# Reading a minibinder's interface with a YagK/YfjJ protein

The surface this binder covers is mostly helical, with a hydrophobic patch between a row of arginines and a polar rim. It belongs to a YagK/YfjJ domain-containing protein from Shewanella.

Target sequence: MKYISYQEWIEHGGQVYRVQAKPSGIHTQPFKTFLDELNWMLNAHSKVFLFRFDLRFSDDNQGMNNSNLLRIFFRRLVRQLQGHYQTKDIAYSWSRELEKAKQQHYHCILMMDGNRILRPHFLCIKIREIWLQISGGSPYWSRWYHFHRSDLRTQSKAIYHSSYLFKVRGKGYKPQYAKDYGHSNLREKVK

Starting minibinder, 65 residues: MKKKFTSEQRRFYARVYRELSALSKSSPEERSRAINKALKEAEKLKGGMDVLVDALDSLARAFDN

Co-folded model of the target and the binder:
Amino acid sequence: MKYISYQEWIEHGGQVYRVQAKPSGIHTQPFKTFLDELNWMLNAHSKVFLFRFDLRFSDDNQGMNNSNLLRIFFRRLVRQLQGHYQTKDIAYSWSRELEKAKQQHYHCILMMDGNRILRPHFLCIKIREIWLQISGGSPYWSRWYHFHRSDLRTQSKAIYHSSYLFKVRGKGYKPQYAKDYGHSNLREKVK
Amino acid sequence: MKKKFTSEQRRFYARVYRELSALSKSSPEERSRAINKALKEAEKLKGGMDVLVDALDSLARAFDN
């Protein structure tokens, strides 16, 4: 099994997943960790809500290594969402992207029990509030998916879109930037 | 799990609450720098991340963005 895969599909846990591997490839280990978190959610809940969003910095903050901010961001966000949506089961993945002379971005995936949330309105308010406070920056909304565990077509679309987070391109060619992934640990929880 | 702070944690809370009280008036760069400094201090303290998160939540509520 390769550390970086250039194939348009990746096998994991006896299943095959379409991914955005071209042209730079996919980091397989963080992608498989994301799949383990998603599959944990699908085993625990009949429906999953999956939200793709980005966290951006202001122009005058582009030069800082702010990956530590994601630890604060997700800890605060998860605690507030658990209280509001009355669920403990919140999964996430994030990756850092930095291209030459361009703004640093964090690509994020948040996954929740789809029986507790249908639309991301309150979630978007909280993401914006927390990120503004700690970074002065703003989020960018991409897309959400809401699907039943038996809806394999929607799951495949959500996974394909999410695979972008794990593309090698834009993660920095320096070893330091290749390590800037983070995730939840629900997959280690016994049901 | 733990609802109240130890004496060391309470001292850290008071310090970071005071140091971060001007966050809403800081430039984005100053804000990120202050947060990163506080995070490094939190990593040296048992339970320090929980203290830092609580302080930031309290500051956000006090300023009502």

All structures and effects on binding here are a prediction model's presumably reasonable guesses, not measurements.

The binder meets the target mainly through its second and third helices. Residues belong to the binder unless marked as the target's. Each step edits the best design so far, called the reference, and is compared with it.

## Step 1

Q: Is N36W predicted to raise affinity, lower it, or be neutral?

A: Lower it sharply. Asn36, on helix 2, only grazes target Asn65, Asn66, Asn68 and Leu69. With tryptophan there, the model finds no reliable binding arrangement, perhaps because the large ring cannot fit so close to the target. The edit is dropped.

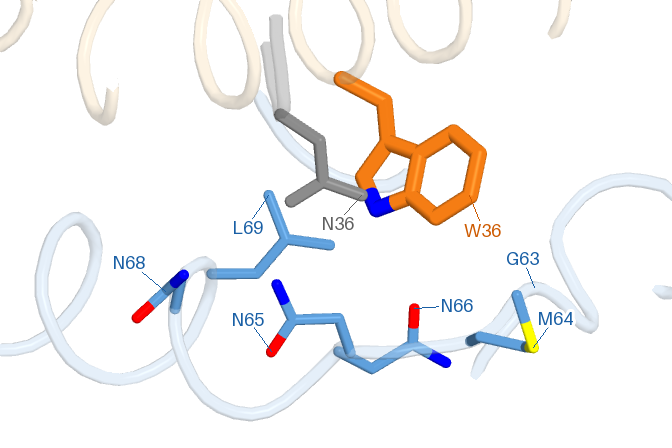
N36W near target Met64, Asn65, Asn66, Asn68 and Leu69, with the old side chain gray, the new one orange and target residues blue. In every panel, a dashed line is a polar contact in that particular model; the text counts only contacts that most of the models share.

## Step 2

Q: Does E43A + L52Y leave predicted binding unchanged?

A: No, it falls steeply. In the reference, Glu43 on helix 2 forms a salt bridge with target Arg71, and Leu52 on helix 3 rests against target Ile72. The variant cannot be placed with confidence. Either the lost charge or the bulkier, more polar tyrosine could be responsible, and neither edit is kept.

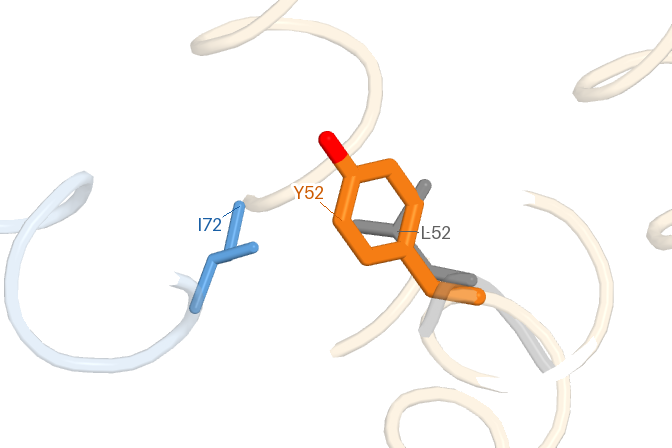
L52Y beside target Ile72, with the variant laid onto the reference's pose.

## Step 3

Q: What would you expect M49V + D54Y to do to binding strength, if anything?

A: Probably weaken it. On helix 3, Met49 lies against target Arg71, Ile72 and Arg75, whereas the shorter valine reaches only the last. Asp54's salt bridge with target Arg79 gives way to a faint tyrosine contact.

Elsewhere, Arg31 loses its hydrogen bond to the backbone of target Leu132. New hydrogen bonds join Pro28's backbone to target Asn61 and Ser32 to the backbone of target Ile134, while Asn36 settles against target Leu69. These gains apparently fall short, though the cost cannot be assigned to either edit alone. The reference stands.

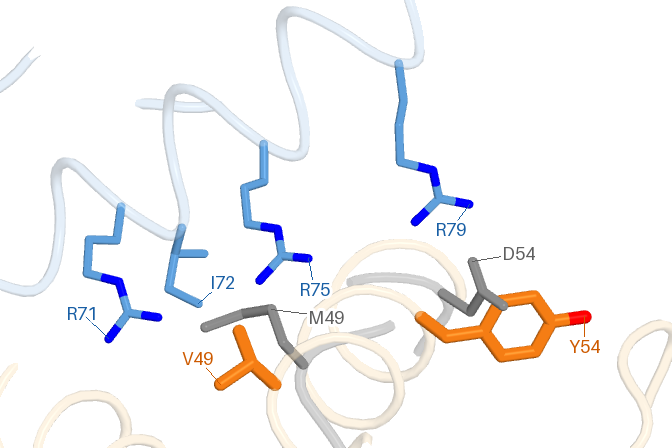
M49V + D54Y with target Arg71, Ile72, Arg75 and Arg79.

## Step 4

Q: Would you class L56F as enhancing, reducing or neutral for modelled affinity?

A: Strongly reducing. Leu56, on helix 3, leans on target Arg76, and its backbone hydrogen-bonds to target Gln133. The variant yields no trustworthy complex. Phenylalanine is also hydrophobic, so its size or rigid shape is the likelier problem. Leucine stays.

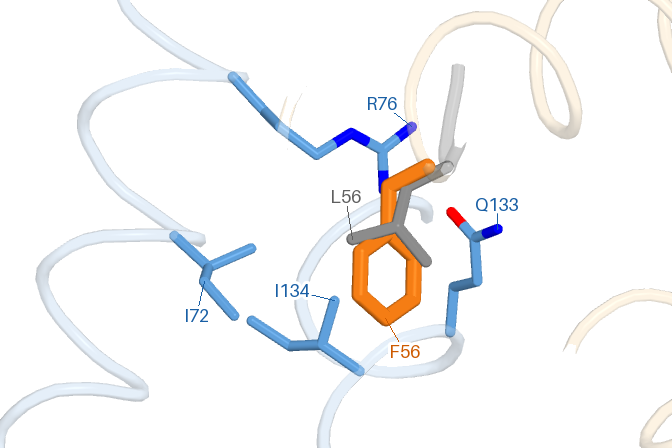
L56F among target Ile72, Arg76, Gln133 and Ile134.

## Step 5

Q: Is computed binding the same after P28Y?

A: No, it is far weaker. Pro28, early in helix 2, nestles against target Ser58, Asp60 and Gly136. The variant's placement is uncertain, but a compact proline plausibly suits this rim better than a long aromatic side chain. The edit is discarded.

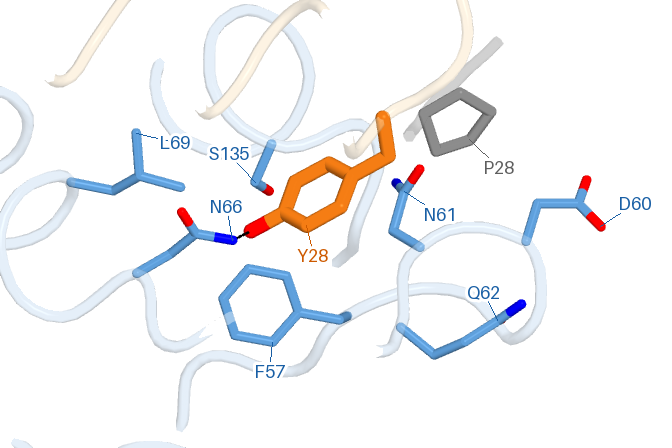
P28Y near target Phe57, Asp60, Asn61 and Ser135.

## Step 6

Q: What effect, if any, should we expect R31L + M49K to have on binding?

A: Probably a large loss. Arg31, on helix 2, hydrogen-bonds to the backbone of target Leu132, and Met49 contacts target Arg71, Ile72 and Arg75. No dependable arrangement emerges for the variant. Leucine's side chain cannot form that bond, and lysine would bring positive charge toward arginines, so either edit might hurt. Both are dropped.

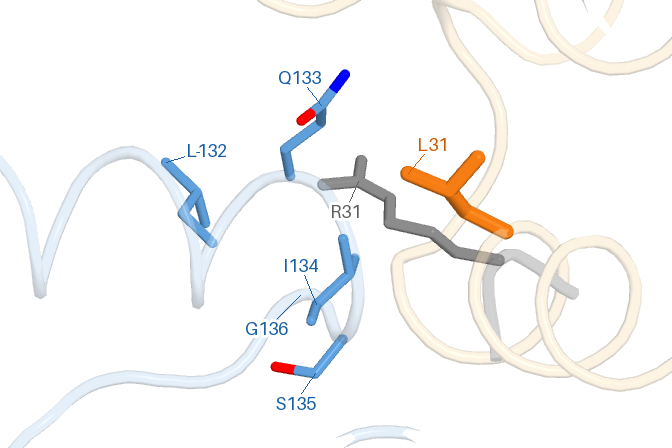
R31L beside target Leu132 through Gly136, with the variant overlaid on the reference's pose.

## Step 7

Q: Is L56M + D57E predicted to enhance affinity, reduce it, or do neither?

A: Reduce it greatly. Both helix 3 residues engage target Arg76 in the reference, Leu56 by packing and Asp57 by a salt bridge. The edits preserve hydrophobicity and charge, yet the model cannot settle on a complex. Side-chain geometry may matter at one or both positions. The reference is unchanged.

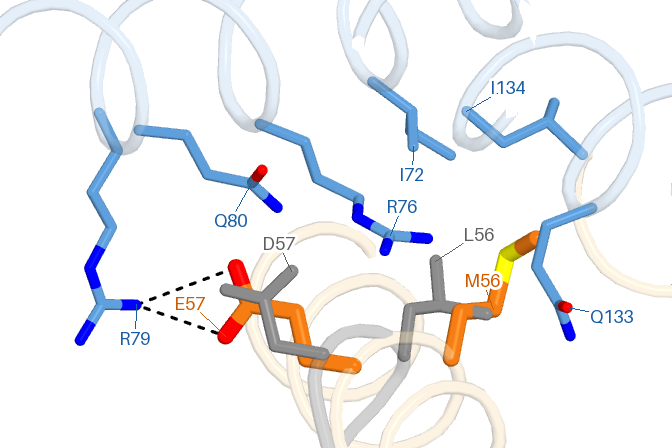
L56M + D57E with target Ile72, Arg76, Arg79, Gln80 and Gln133.

## Step 8

Q: Does E43I leave modelled binding as it was?

A: No, it goes down. Isoleucine cannot reproduce Glu43's salt bridge to target Arg71, and the variant has no reliable placement. Because this edit comes alone, it suggests more directly than step 2 that the acid is useful. Glutamate stays.

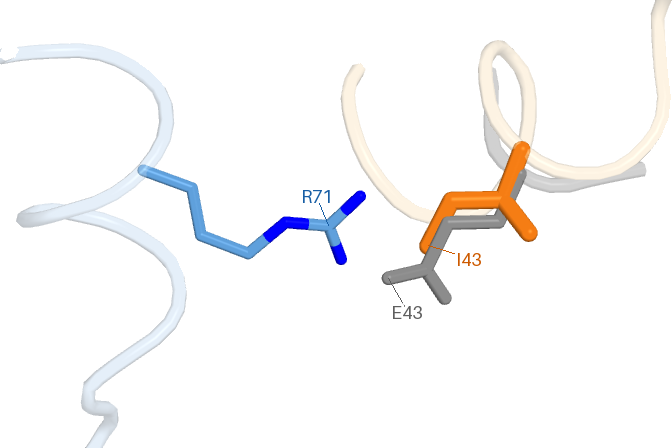
E43I opposite target Arg71.

## Step 9

Q: How would you expect L23K to affect binding, if at all?

A: Probably weaken it greatly. Leu23, on helix 1, only brushes target Gln133, and the lysine variant gives no convincing complex. So light a contact does not explain the loss, although leucine might help hold the binder's own helices together. The edit is set aside.

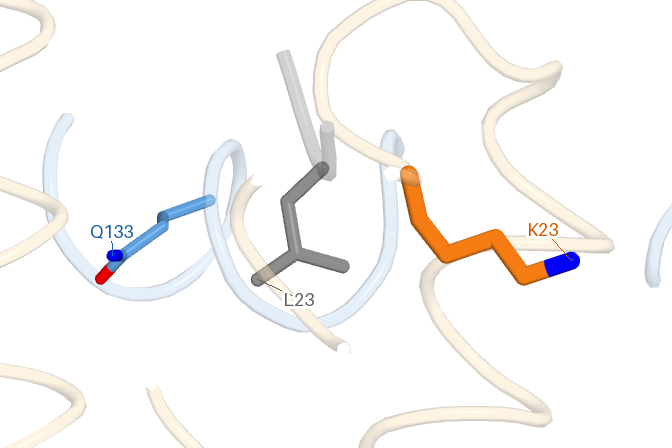
L23K near target Gln133, with the variant laid onto the reference's pose.

## Step 10

Q: Does the model class E29S as affinity-enhancing, affinity-reducing or neutral?

A: Affinity-enhancing, by its prediction. Glu29, on helix 2, skims target Asp60, Asn61 and Met64, while serine fits against target Asn61. A small polar residue may suit this rim better, and it removes a negative charge near the target's aspartate. This variant becomes the reference.

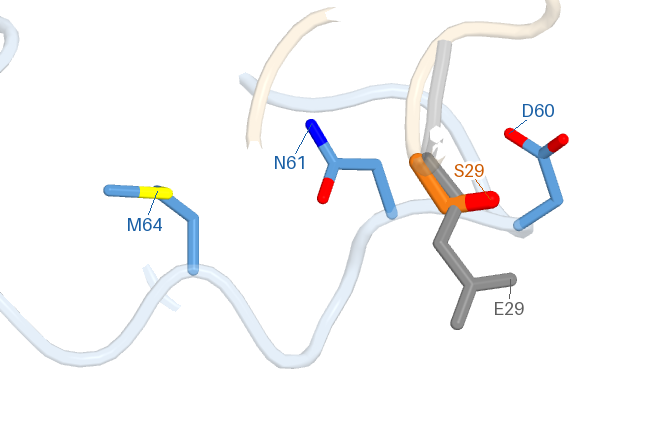
E29S beside target Asp60, Asn61 and Met64.

## Step 11

Q: Does I35V leave predicted binding unchanged?

A: No, it goes up. On helix 2, valine keeps isoleucine's hydrophobic contacts with target Leu69 and Ile134. Arg31 now also rests on target Ser135, although Asp64 comes near the like-charged target Glu129. The smaller side chain may let the helix seat more comfortably. I35V joins E29S in the reference.

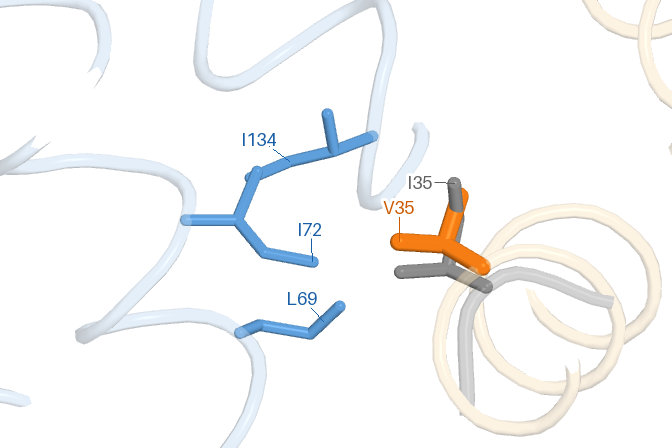
I35V with target Leu69, Ile72 and Ile134.

## Step 12

Q: What would you expect P28L + D50Y to do to binding, if anything?

A: Probably weaken it severely. In the reference, Pro28 has its rim contacts plus a backbone hydrogen bond to target Asn61, and Asp50 on helix 3 forms salt bridges with target Arg75 and Arg79. The variant's position is unresolved. Losing proline's shape, the acid's charge or both could explain the result. Neither edit is kept.

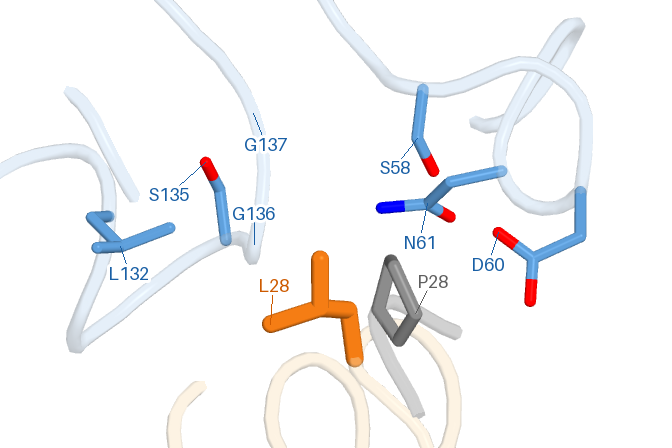
P28L near target Ser58, Asp60, Asn61 and Gly136, with the variant overlaid on the reference's pose.

## Step 13

Q: Is P28V + D57E enhancing, reducing or neutral for computed affinity?

A: Strongly reducing. Pro28 sits at the rim, while Asp57 pairs with target Arg76 and hydrogen-bonds to target Gln80. The model cannot place the variant reliably. Valine lacks proline's backbone constraint and glutamate may reach too far, but their effects cannot be separated. The reference stands.

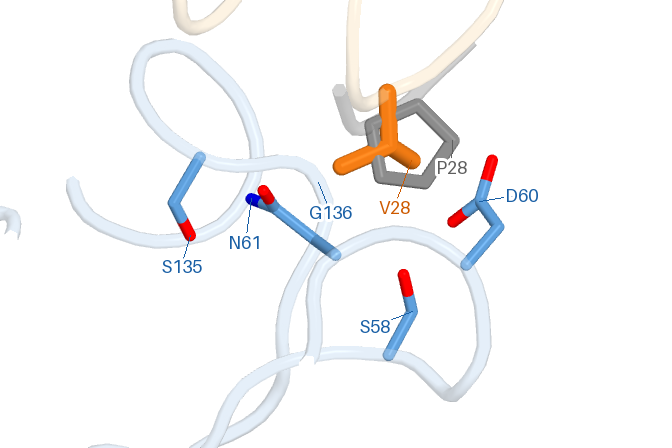
P28V near target Ser58, Asp60, Asn61 and Gly136, with the variant laid onto the reference's pose.

## Step 14

Q: On the current reference, does N36W leave predicted binding unchanged?

A: No, it drops sharply. Asn36 lightly touches target Asn66, Asn68 and Leu69, whereas tryptophan lies against target Met64. Meanwhile, Pro28 loses its backbone hydrogen bond to target Asn61, and Arg31 loses its hold on target Leu132 and Ser135. The ring seems to gain a contact by displacing helix 2, which would also fit step 1. Asparagine stays.

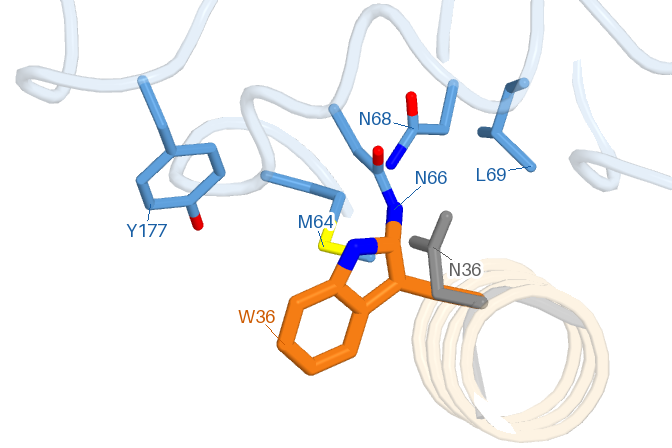
N36W among target Met64, Asn66, Asn68, Leu69 and Tyr177.

## Step 15

Q: What change in binding, if any, would you expect from S32V + M49L?

A: Probably a gain. On helix 2, Ser32's hydrogen bond to target Asn61 is exchanged for valine's packing against target Phe57, Asn61, Met64, Leu69 and Ser135. Leu49 only grazes target Arg71 and Ile72, where methionine lay against both and target Arg75. Filling a partly hydrophobic pocket is a plausible benefit, but neither edit is tested alone. Both enter the reference.

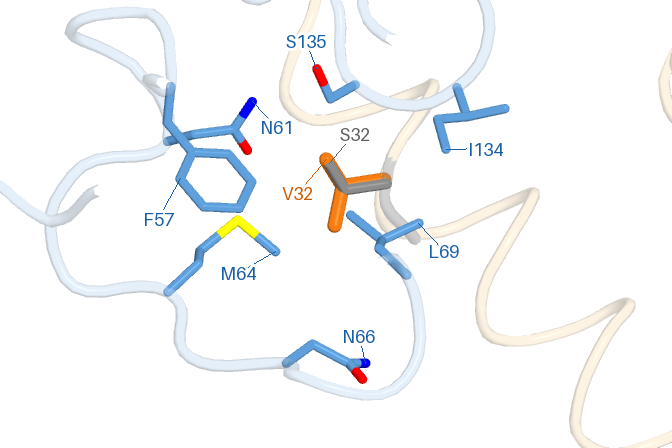
S32V among target Phe57, Asn61, Met64, Leu69 and Ser135.

## Step 16

Q: Is L39K predicted to raise affinity, lower it, or be neutral?

A: Lower it by a wide margin. Leu39, on helix 2, covers target Asn68 and Ile72, and no credible complex is found with lysine. A positive charge is probably ill suited to this hydrophobic contact, especially beside target Arg71. The edit is dropped.

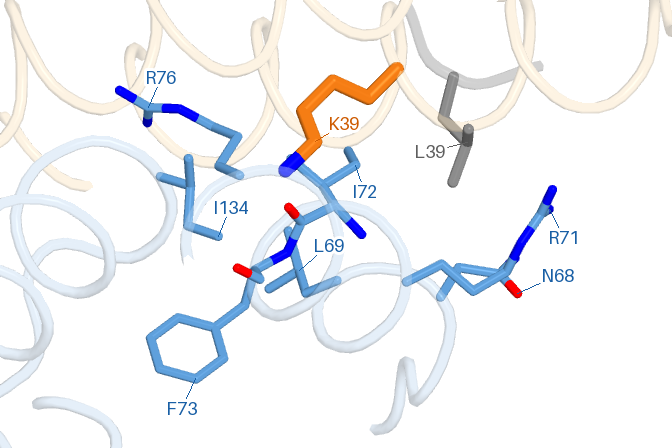
L39K near target Asn68, Leu69, Arg71 and Ile72, with the variant overlaid on the reference's pose.

## Step 17

Q: Is modelled binding the same after D57V?

A: No, it is much weaker. Valine still touches target Arg76 but gives up aspartate's salt bridge to it and the hydrogen bond to target Gln80. Leu56 also loses its packing against target Arg76, while Arg31 gains a contact with target Gly136. Nonpolar contact appears to be a poor substitute for the acid's interactions. Aspartate stays.

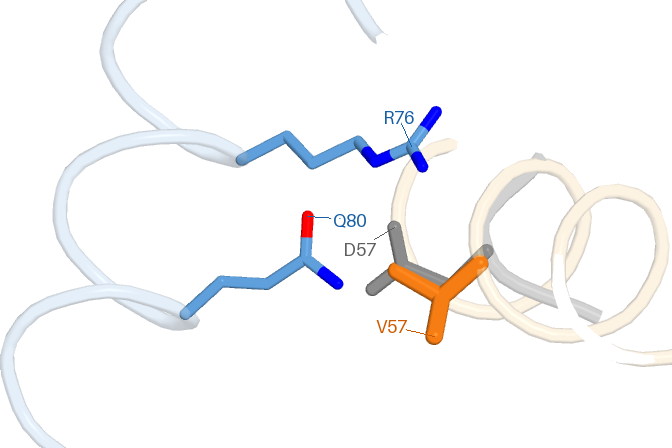
D57V beside target Arg76 and Gln80.

## What this target wants from a binder

The best design is the reference from step 15, carrying E29S + S32V + I35V + M49L. It is predicted to bind far better than the start, and its interface is modelled with confidence.

Final sequence: MKKKFTSEQRRFYARVYRELSALSKSSPSERVRAVNKALKEAEKLKGGLDVLVDALDSLARAFDN

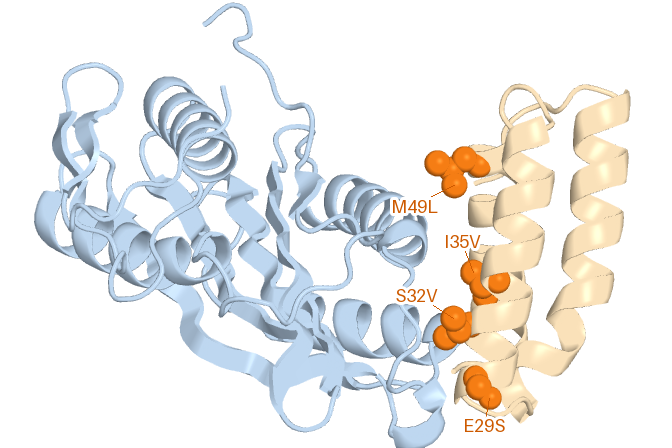
The whole final complex, with the target pale blue, the binder pale orange and the side chains that differ from the start as orange spheres.

At the centre, the predictions favor modestly sized hydrophobic side chains. Val32 sits by target Phe57, Met64 and Leu69, Val35 meets target Ile134, and Leu39 and Leu52 cover target Ile72. Val53 and Leu56 lie along the target's arginines. Leucine at position 49 is acceptable, at least alongside Val32.

Facing those arginines, they favor acids: Glu43, Asp50, Asp54 and Asp57 pair with target Arg71, Arg75, Arg79 and Arg76, respectively. Single edits support Glu43 and especially Asp57, while the case for Asp50 and Asp54 rests on combined edits.

At the rim, they favor proline at 28, a small polar residue such as serine at 29, and keeping Arg31's hydrogen bond to the target backbone. Leu23 and Asn36 are worth retaining too.

The predictions argue against aromatic bulk at 28, 36 and 56, lysine at 23 and 39, and removing the acids that face the arginines. They favor small adjustments of fit along helix 2, with the salt bridges left in place.